# A nanobody on the N-terminal strand of GroES

The surface this nanobody covers consists of an extended N-terminal strand and an adjoining patch of beta structure, where hydrophobic side chains sit among charged and polar ones. It belongs to the co-chaperonin GroES from Parachlamydiaceae.

Target sequence: MTAKTKIRPLGDRVVVQRAKAATSKGGILLPDSAQEKPREGHVIAAGPGKLSENGQLEPISVKIGDRILFGAYAGTEVKDNEEDYLILSESDILGILS

Starting nanobody: QVQLQESGGGLVQAGGSLRLSCTTSGFAFIVLQDSWFRQAPGEEREFVGAIWIKDGTTDYADSVEGRFTISRDNAKNTFYLQMNSLKTEDTAVYYCARKDLEPDSEGNYYIRNVWGQGTQVTVSS

Backbone model:
């Protein structure tokens, strides 16, 4: 059985799948305070970037497959075909993890 | 079209080990993630674990962390779920899944989630 989603991220938008167990890794559970910590995810798709003041395309800094760190409440959730994705702008991304 | 087939399920005593295999075939433009899910009767399908292809990052559900390990063998087009220290609660039909991605020339991305047919794992006390 195959589920299929078509999406075209615009500008500096990035489609991300969040890590499912970020608060449970390491065997220590942090209840309410863990919800305000930055979250991790992987980049599924990325837009072309933003135009600068000169009209030059500034390409997005992340690549498909990158593991990233972003704000706990950043982005907009999108549900499609039983999948939960998060759409971020580039400015929501705090960093690329190795 | 990508196809997935699980194997290796069966009956095992609590405390035992079992290794599931998922053989993949067909073309995928970019493979993002290989994963395992499970479903017990009358329950919703539950995430078990995943591995991201580019960086090798693994995620596991709390209920299996430390007991289950996902691995891949690219030469055999197969990925695995090694299940150790099995409990009766691990009894379920186990499904493998693959997330892949097809970009086109217009900036569209086609994200596909492909599922296997399932293999029964039964853990007896």
């Amino acid at each position: 059985m195959t589920a299929k989603t078509k999406i075209r991220p615009l500008g500096d938008r990035v489609v991300v799948q969040r890590a499912k167990a970020a608060t449970s890794k390491g065997g220590i559970l942090l209840p309410d305070s863990a919800q305000e910590k930055p979250r991790e995810g992987h980049v599924i798709a990325a837009g072309p970037g933003k135009l600068s003041e000169n009209g030059q395309l500034e390409p997005i800094s992340v690549k498909i497959g990158d593991r990233i760190l972003f704000g706990a409440y950043a982005g907009t959730e999108v549900k499609d075909n039983e999948e939960d994705y998060l759409i971020l702008s580039e400015s929501d991304i705090l960093g690329i993890l190795s | 079209q990508v196809q997935l087939q699980e194997s290796g399920g069966g009956l095992v005593q609590a405390g035992g080990s079992l290794r599931l295999s998922c053989t993949t075939s067909g073309f995928a433009f970019i493979v993002l993630q290989d994963s395992w899910f499970r479903q017990a009767p009358g329950e919703e399908r539950e995430f078990v674990g995943a591995i991201w292809i580019k960086d090798g990052t693994t995620d596991y559900a709390d209920s299996v962390e430390g007991r289950f390990t996902i691995s891949r063998d690219n030469a055999k087009n197969t990925f695995y779920l090694q299940m150790n220290s099995l409990k009766t609660e691990d009894t379920a039909v186990y499904y493998c899944a693959r997330k892949d991605l097809e970009p086109d020339s217009e900036g569209n991305y086609y994200i596909r989630n492909v599922w296997g047919q399932g293999t029964q794992v039964t853990v007896s006390s």

Nothing here is measured; structures and binding effects are all computational predictions. Numbering runs sequentially along each chain, not by an antibody scheme.

Initially, the binder's CDR3 and the following framework pair backbone to backbone with target Met1, Ala3, Thr5 and Ile7, while CDR2 covers target His42 and Ile44. Each step modifies the incumbent, the best design so far.

## CDR3 along the target strand

Step 1 puts glutamate in place of Asn108 in CDR3. For binding, this is predicted to be severely detrimental. The asparagine rests against target Lys6 and Arg8, so an acid looks complementary, yet the variant cannot be docked reliably, leaving no contacts to explain the loss.

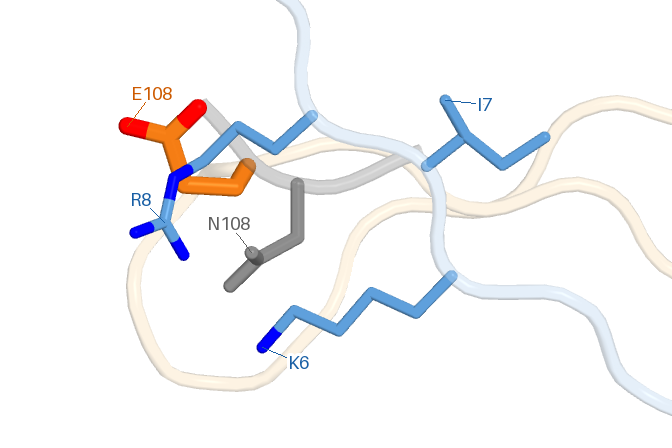
Glutamate in place of Asn108 beside target Lys6, Ile7 and Arg8, with the old side chain gray, the new one orange and target residues blue. Throughout, dashed lines are the polar contacts of just the one model drawn; the text follows the consensus of the predictions, so the two can differ.

Step 2 puts serine in place of Val114, at the end of CDR3. Following this change, the binder is predicted to bind more strongly. Valine only grazes target Met1 and Thr2, whereas serine hydrogen-bonds to Thr2, plausibly a better match for a polar neighbour. The serine is carried forward.

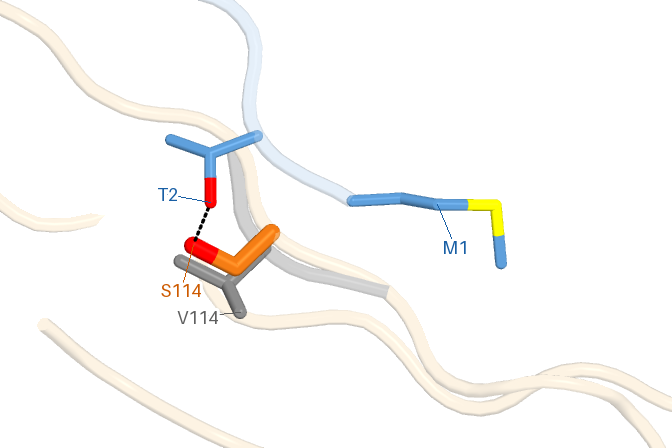
Serine in place of Val114, beside target Met1 and Thr2.

Step 3 puts tryptophan in place of both Gln33 (CDR1) and Asn108, methionine in place of Arg112 and valine in place of Ser114. The model says these greatly weaken the interface. The new rings meet target Gln17 and Lys6 through Arg8, but binder Trp52 loses target Gln17 and Ile44, and the serine's hydrogen bond goes. Added bulk may displace CDR2, though no single change can be blamed.

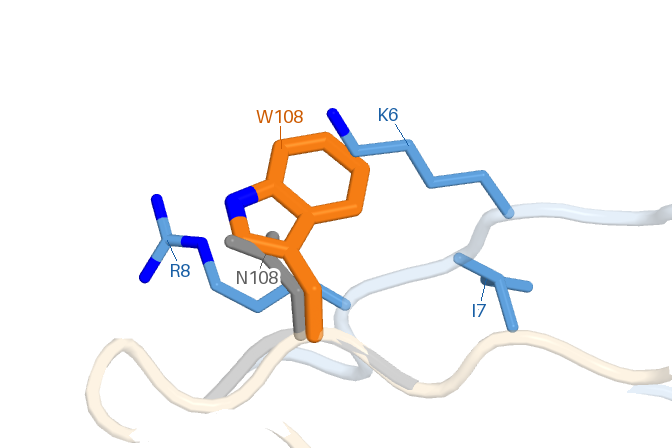
Tryptophan in place of Asn108, beside target Lys6, Ile7 and Arg8.

## The patch around target Ile44 and Tyr85

Step 4 puts asparagine in place of Lys54 in CDR2 and, in CDR3, valine in place of Leu101, glycine in place of Asn108 and isoleucine in place of Arg112. With these, the modelled binder appears to bind more tightly. Position 54 gives up its salt bridge to target Asp66, and the other three also shed contacts, but binder Leu32 gains target Ile64 and binder Ile111 gains target Ile7. Perhaps smaller side chains let the hydrophobic ones settle. All four changes join the incumbent, their separate contributions unknown.

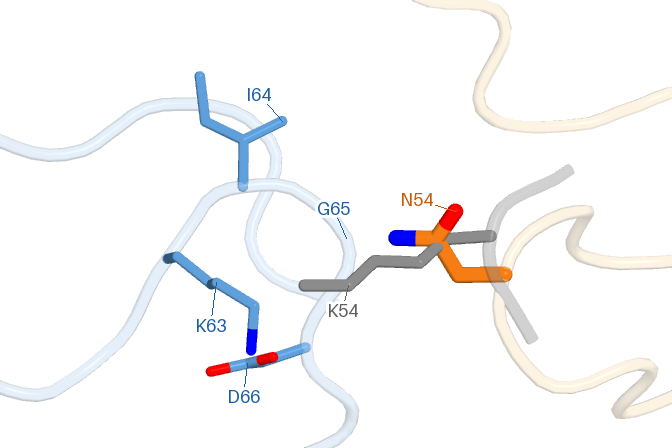
Asparagine in place of Lys54, beside target Ile64, Gly65 and Asp66.

Step 5 puts asparagine in place of Lys99 in CDR3. The computed effect on binding is strongly detrimental. Lysine hydrogen-bonds to target Gln17 and Tyr85 and pairs with Glu83. Asparagine merely brushes Gln17, presumably lacking both the reach and the charge for that network.

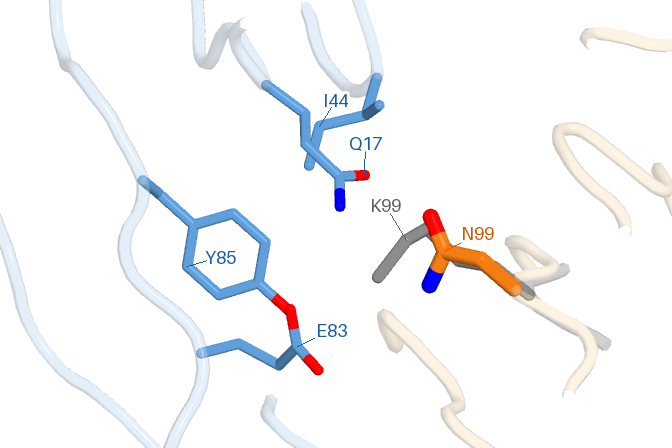
Asparagine in place of Lys99, beside target Gln17, Glu83 and Tyr85.

Step 6 puts tryptophan in place of Ile111 in CDR3. Afterwards, predicted binding is far weaker. The indole keeps isoleucine's contacts with target Ile7, Ile44 and Tyr85 and adds Val15 and Ala45, but binder Lys99 loses its hydrogen bonds. The extra packing seems to come at the polar network's expense.

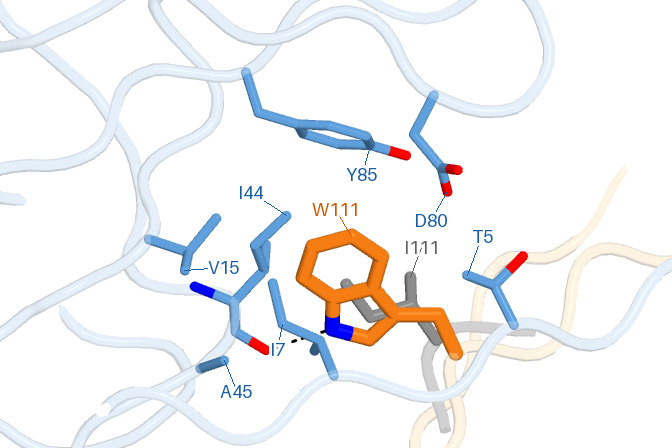
Tryptophan in place of Ile111, among target Ile7, Val15, Ile44 and Tyr85.

Step 7 puts tyrosine in place of both Asp59 (CDR2) and Ile111, tryptophan in place of Val101 and glutamine in place of Glu106. The model has these weakening the interface drastically, with no dependable placement. Asp59 had hydrogen-bonded to the backbone of target Lys20, and Val101 and Ile111 both lay on target Ile44. Aromatic crowding there is one possible cause.

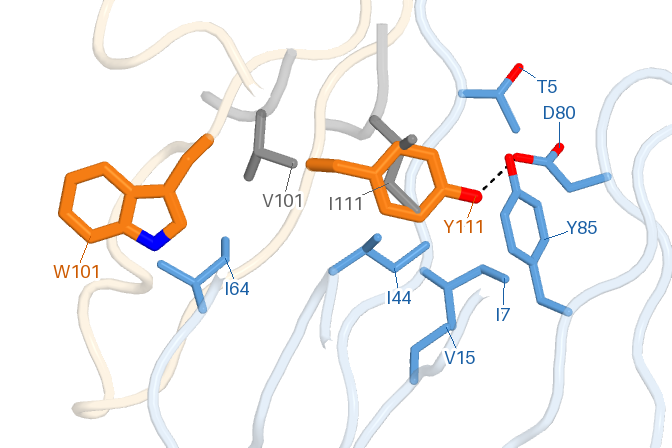
Tyrosine in place of Ile111 and tryptophan in place of Val101, near target Ile7, Ile44, Ile64 and Tyr85.

## The strand and the neighbouring CDR2 site

Step 8 puts tyrosine in place of Ile112. With it, the binder appears far less tightly bound in the prediction. Isoleucine lies against target Lys4, and its beta-branched shape may suit the paired strand, but the tyrosine variant offers no trustworthy structure to check.

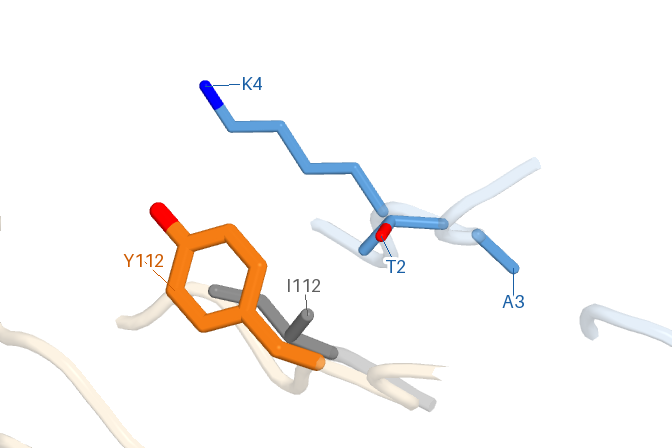
Tyrosine in place of Ile112, beside target Thr2, Ala3 and Lys4.

Step 9 puts leucine in place of Trp52 in CDR2. For binding, this is expected to be highly detrimental. The indole spans target Gln17, His42 and Ile44 and hydrogen-bonds to His42. Leucine has neither that breadth nor a side-chain donor, which may be why no convincing complex emerges.

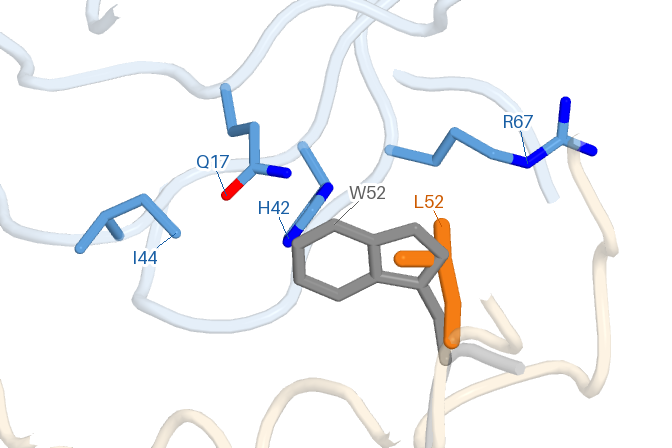
Leucine in place of Trp52, beside target Gln17, His42 and Ile44.

Step 10 puts glycine in place of Tyr109 in CDR3. Following this, computed binding is much weaker, and the docking uncertain. Tyrosine sits against target Pro9, Ala45 and Ile64 and hydrogen-bonds to the Ala46 backbone. Glycine removes that side chain and probably loosens the main-chain pairing with target Ile7.

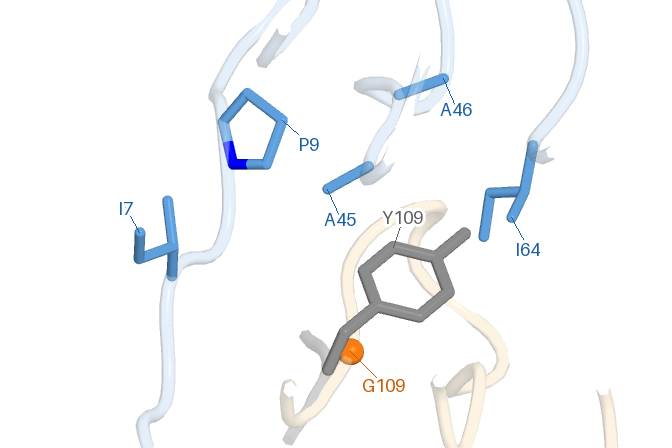
Glycine in place of Tyr109, beside target Pro9, Ala45, Ala46 and Ile64.

Step 11 puts isoleucine in place of Leu32 (CDR1), tyrosine in place of Ile112, arginine in place of Asn113 and valine in place of Ser114. The model says the set weakens the interface. Arginine makes a salt bridge with target Glu83 but loses the backbone bond to Ala3, and position 32 lets go of target Ile64. Tyr112 does lie on target Lys4 here, so its effect in step 8 may depend on context.

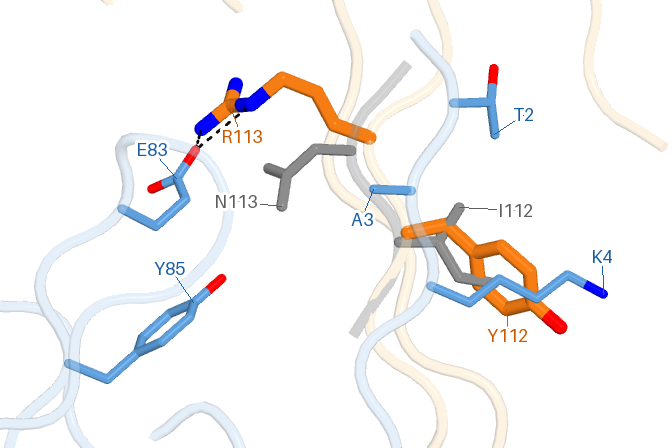
Arginine in place of Asn113 and tyrosine in place of Ile112, near target Ala3, Lys4 and Glu83.

Step 12 puts glutamine in place of Leu32, aspartate in place of Asn54, asparagine in place of Asp59 and alanine in place of Tyr110. With these, the modelled binder appears to hold much less tightly and finds no clear seat. The old residues touched target Ile44 and Ile64, Gly65, Lys20 and Lys6, respectively. A polar amide against the isoleucines is one suspect among several.

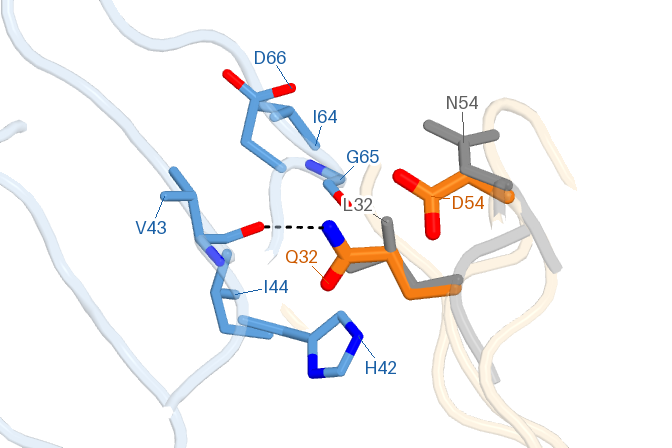
Glutamine in place of Leu32 and aspartate in place of Asn54, near target Ile44, Ile64, Gly65 and Asp66.

Step 13 puts threonine in place of Trp52. The predicted effect is very detrimental, with no reliable complex. A small polar residue does not substitute any more than leucine does, suggesting that the broad ring over target His42 and Ile44 is what counts.

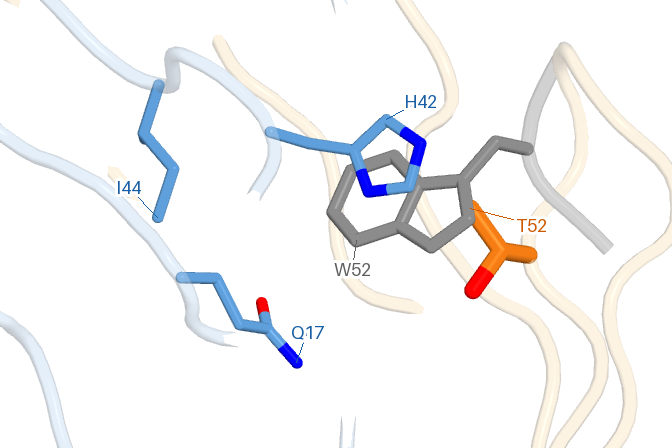
Threonine in place of Trp52, beside target Gln17, His42 and Ile44.

## The CDR3 loop by target Lys6 and Arg8

Step 14 puts glutamate in place of Gly108. After this change, the binder is expected to bind far more weakly. Glycine hardly meets the target; glutamate reaches its Lys6 and Arg8 but forms no salt bridge, while binder Leu32, Lys99 and Trp115 lose contacts. A side chain here may shift the whole binder.

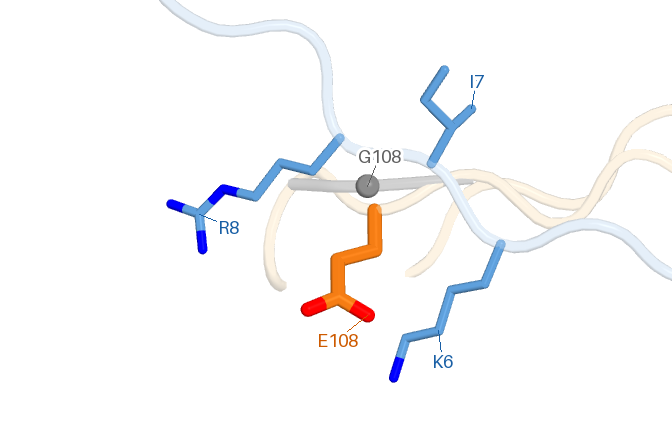
Glutamate in place of Gly108, beside target Lys6, Ile7 and Arg8.

Step 15 puts arginine in place of Gly107. The model says this leaves the interface about as strong as before. Either residue only skims target Arg8, consistent with a peripheral position, and the incumbent keeps glycine.

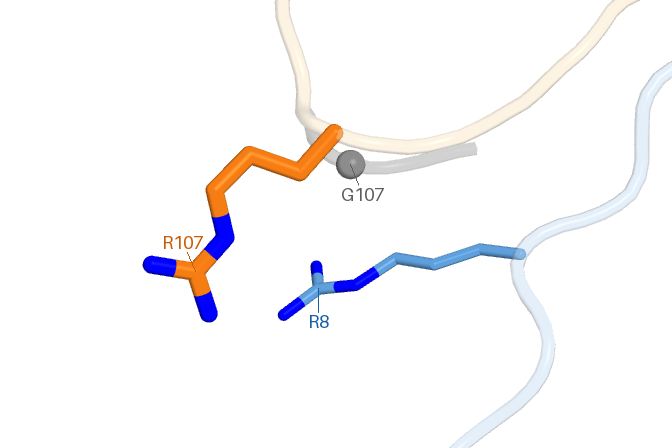
Arginine in place of Gly107, beside target Arg8.

Step 16 puts aspartate in place of Tyr110. With it, the binder appears to bind more tightly in the prediction. A ring lying against target Lys6 becomes a salt bridge to it, and binder Val101 and Trp115 pick up target Ile64 and Thr2, respectively. Unlike glutamate at 108, this acid is probably held facing the lysine by the paired strand. It is carried forward.

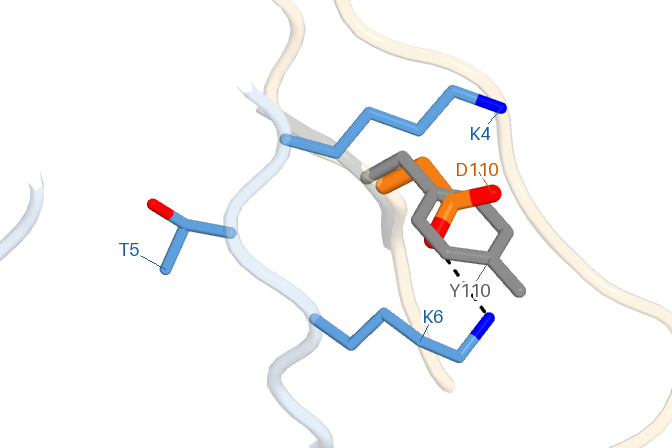
Aspartate in place of Tyr110, beside target Lys4, Thr5 and Lys6.

Step 17 puts isoleucine in place of Pro103, serine in place of Glu106, asparagine in place of Gly108 and leucine in place of Ile112. For binding, the combination is computed to be sharply detrimental. Asn108 and Leu112 add contacts along the target strand, but binder Val101 loses target Ile64, Ile111 loses target Ile7, and framework Arg45 loses its salt bridge to target Glu82. Replacing a proline and a glycine may reshape the loop.

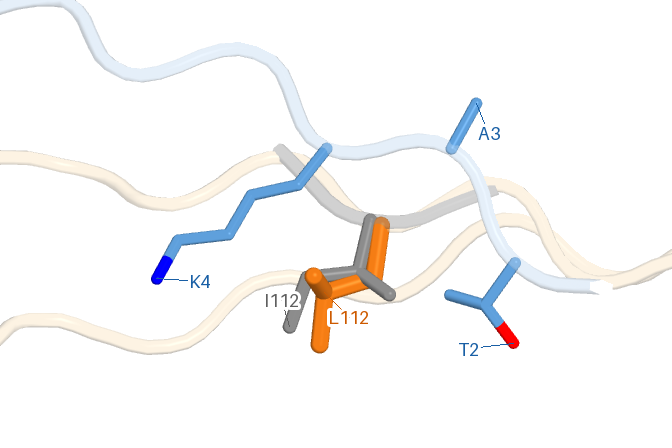
Leucine in place of Ile112, beside target Thr2, Ala3 and Lys4.

Step 18 puts alanine in place of Trp52, threonine in place of Gly107, serine in place of Ile111 and tyrosine in place of Ser114. Following these, predicted binding is far weaker, with no credible arrangement. Trp52 and Ile111 both covered target Ile44, so truncating them is a likelier cause than altering the two marginal contacts.

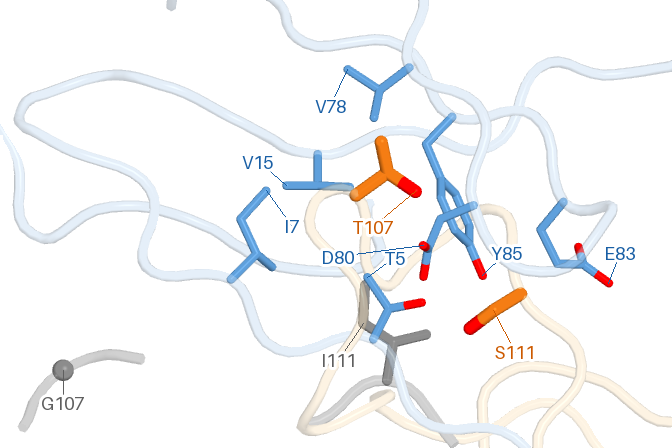
Serine in place of Ile111 and threonine in place of Gly107, laid onto the incumbent's pose, with target Thr5, Ile7, Val15 and Tyr85.

## The whole interface

The best design is that of step 16, predicted to bind far better than the start, with a confidently modelled interface. It carries Asn54, Val101, Gly108, Asp110, Ile112 and Ser114.

Final nanobody: QVQLQESGGGLVQAGGSLRLSCTTSGFAFIVLQDSWFRQAPGEEREFVGAIWINDGTTDYADSVEGRFTISRDNAKNTFYLQMNSLKTEDTAVYYCARKDVEPDSEGGYDIINSWGQGTQVTVSS

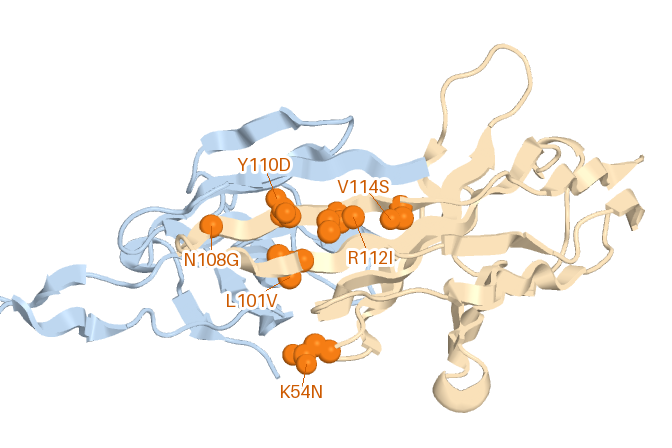
The final complex, target pale blue and binder pale orange, with side chains that differ from the start as orange spheres.

The predictions favor a binder that pairs with the target's N-terminal strand through the backbones of Tyr109, Ile111, Asn113 and Trp115. Among side chains, they favor tryptophan at 52 over target His42 and Ile44, tyrosine at 109 by target Pro9, a medium-sized aliphatic at 111, lysine at 99 reaching target Gln17, Glu83 and Tyr85, and aspartate at 110 facing target Lys6. Serine suits 114, though its hydrogen bond comes and goes, while glycine at 108 and isoleucine at 112 outperform the single replacements tried. The predictions argue against shrinking 52, 99 or 109, enlarging 111, or placing glutamate at 108, and against new local contacts that cost established ones elsewhere.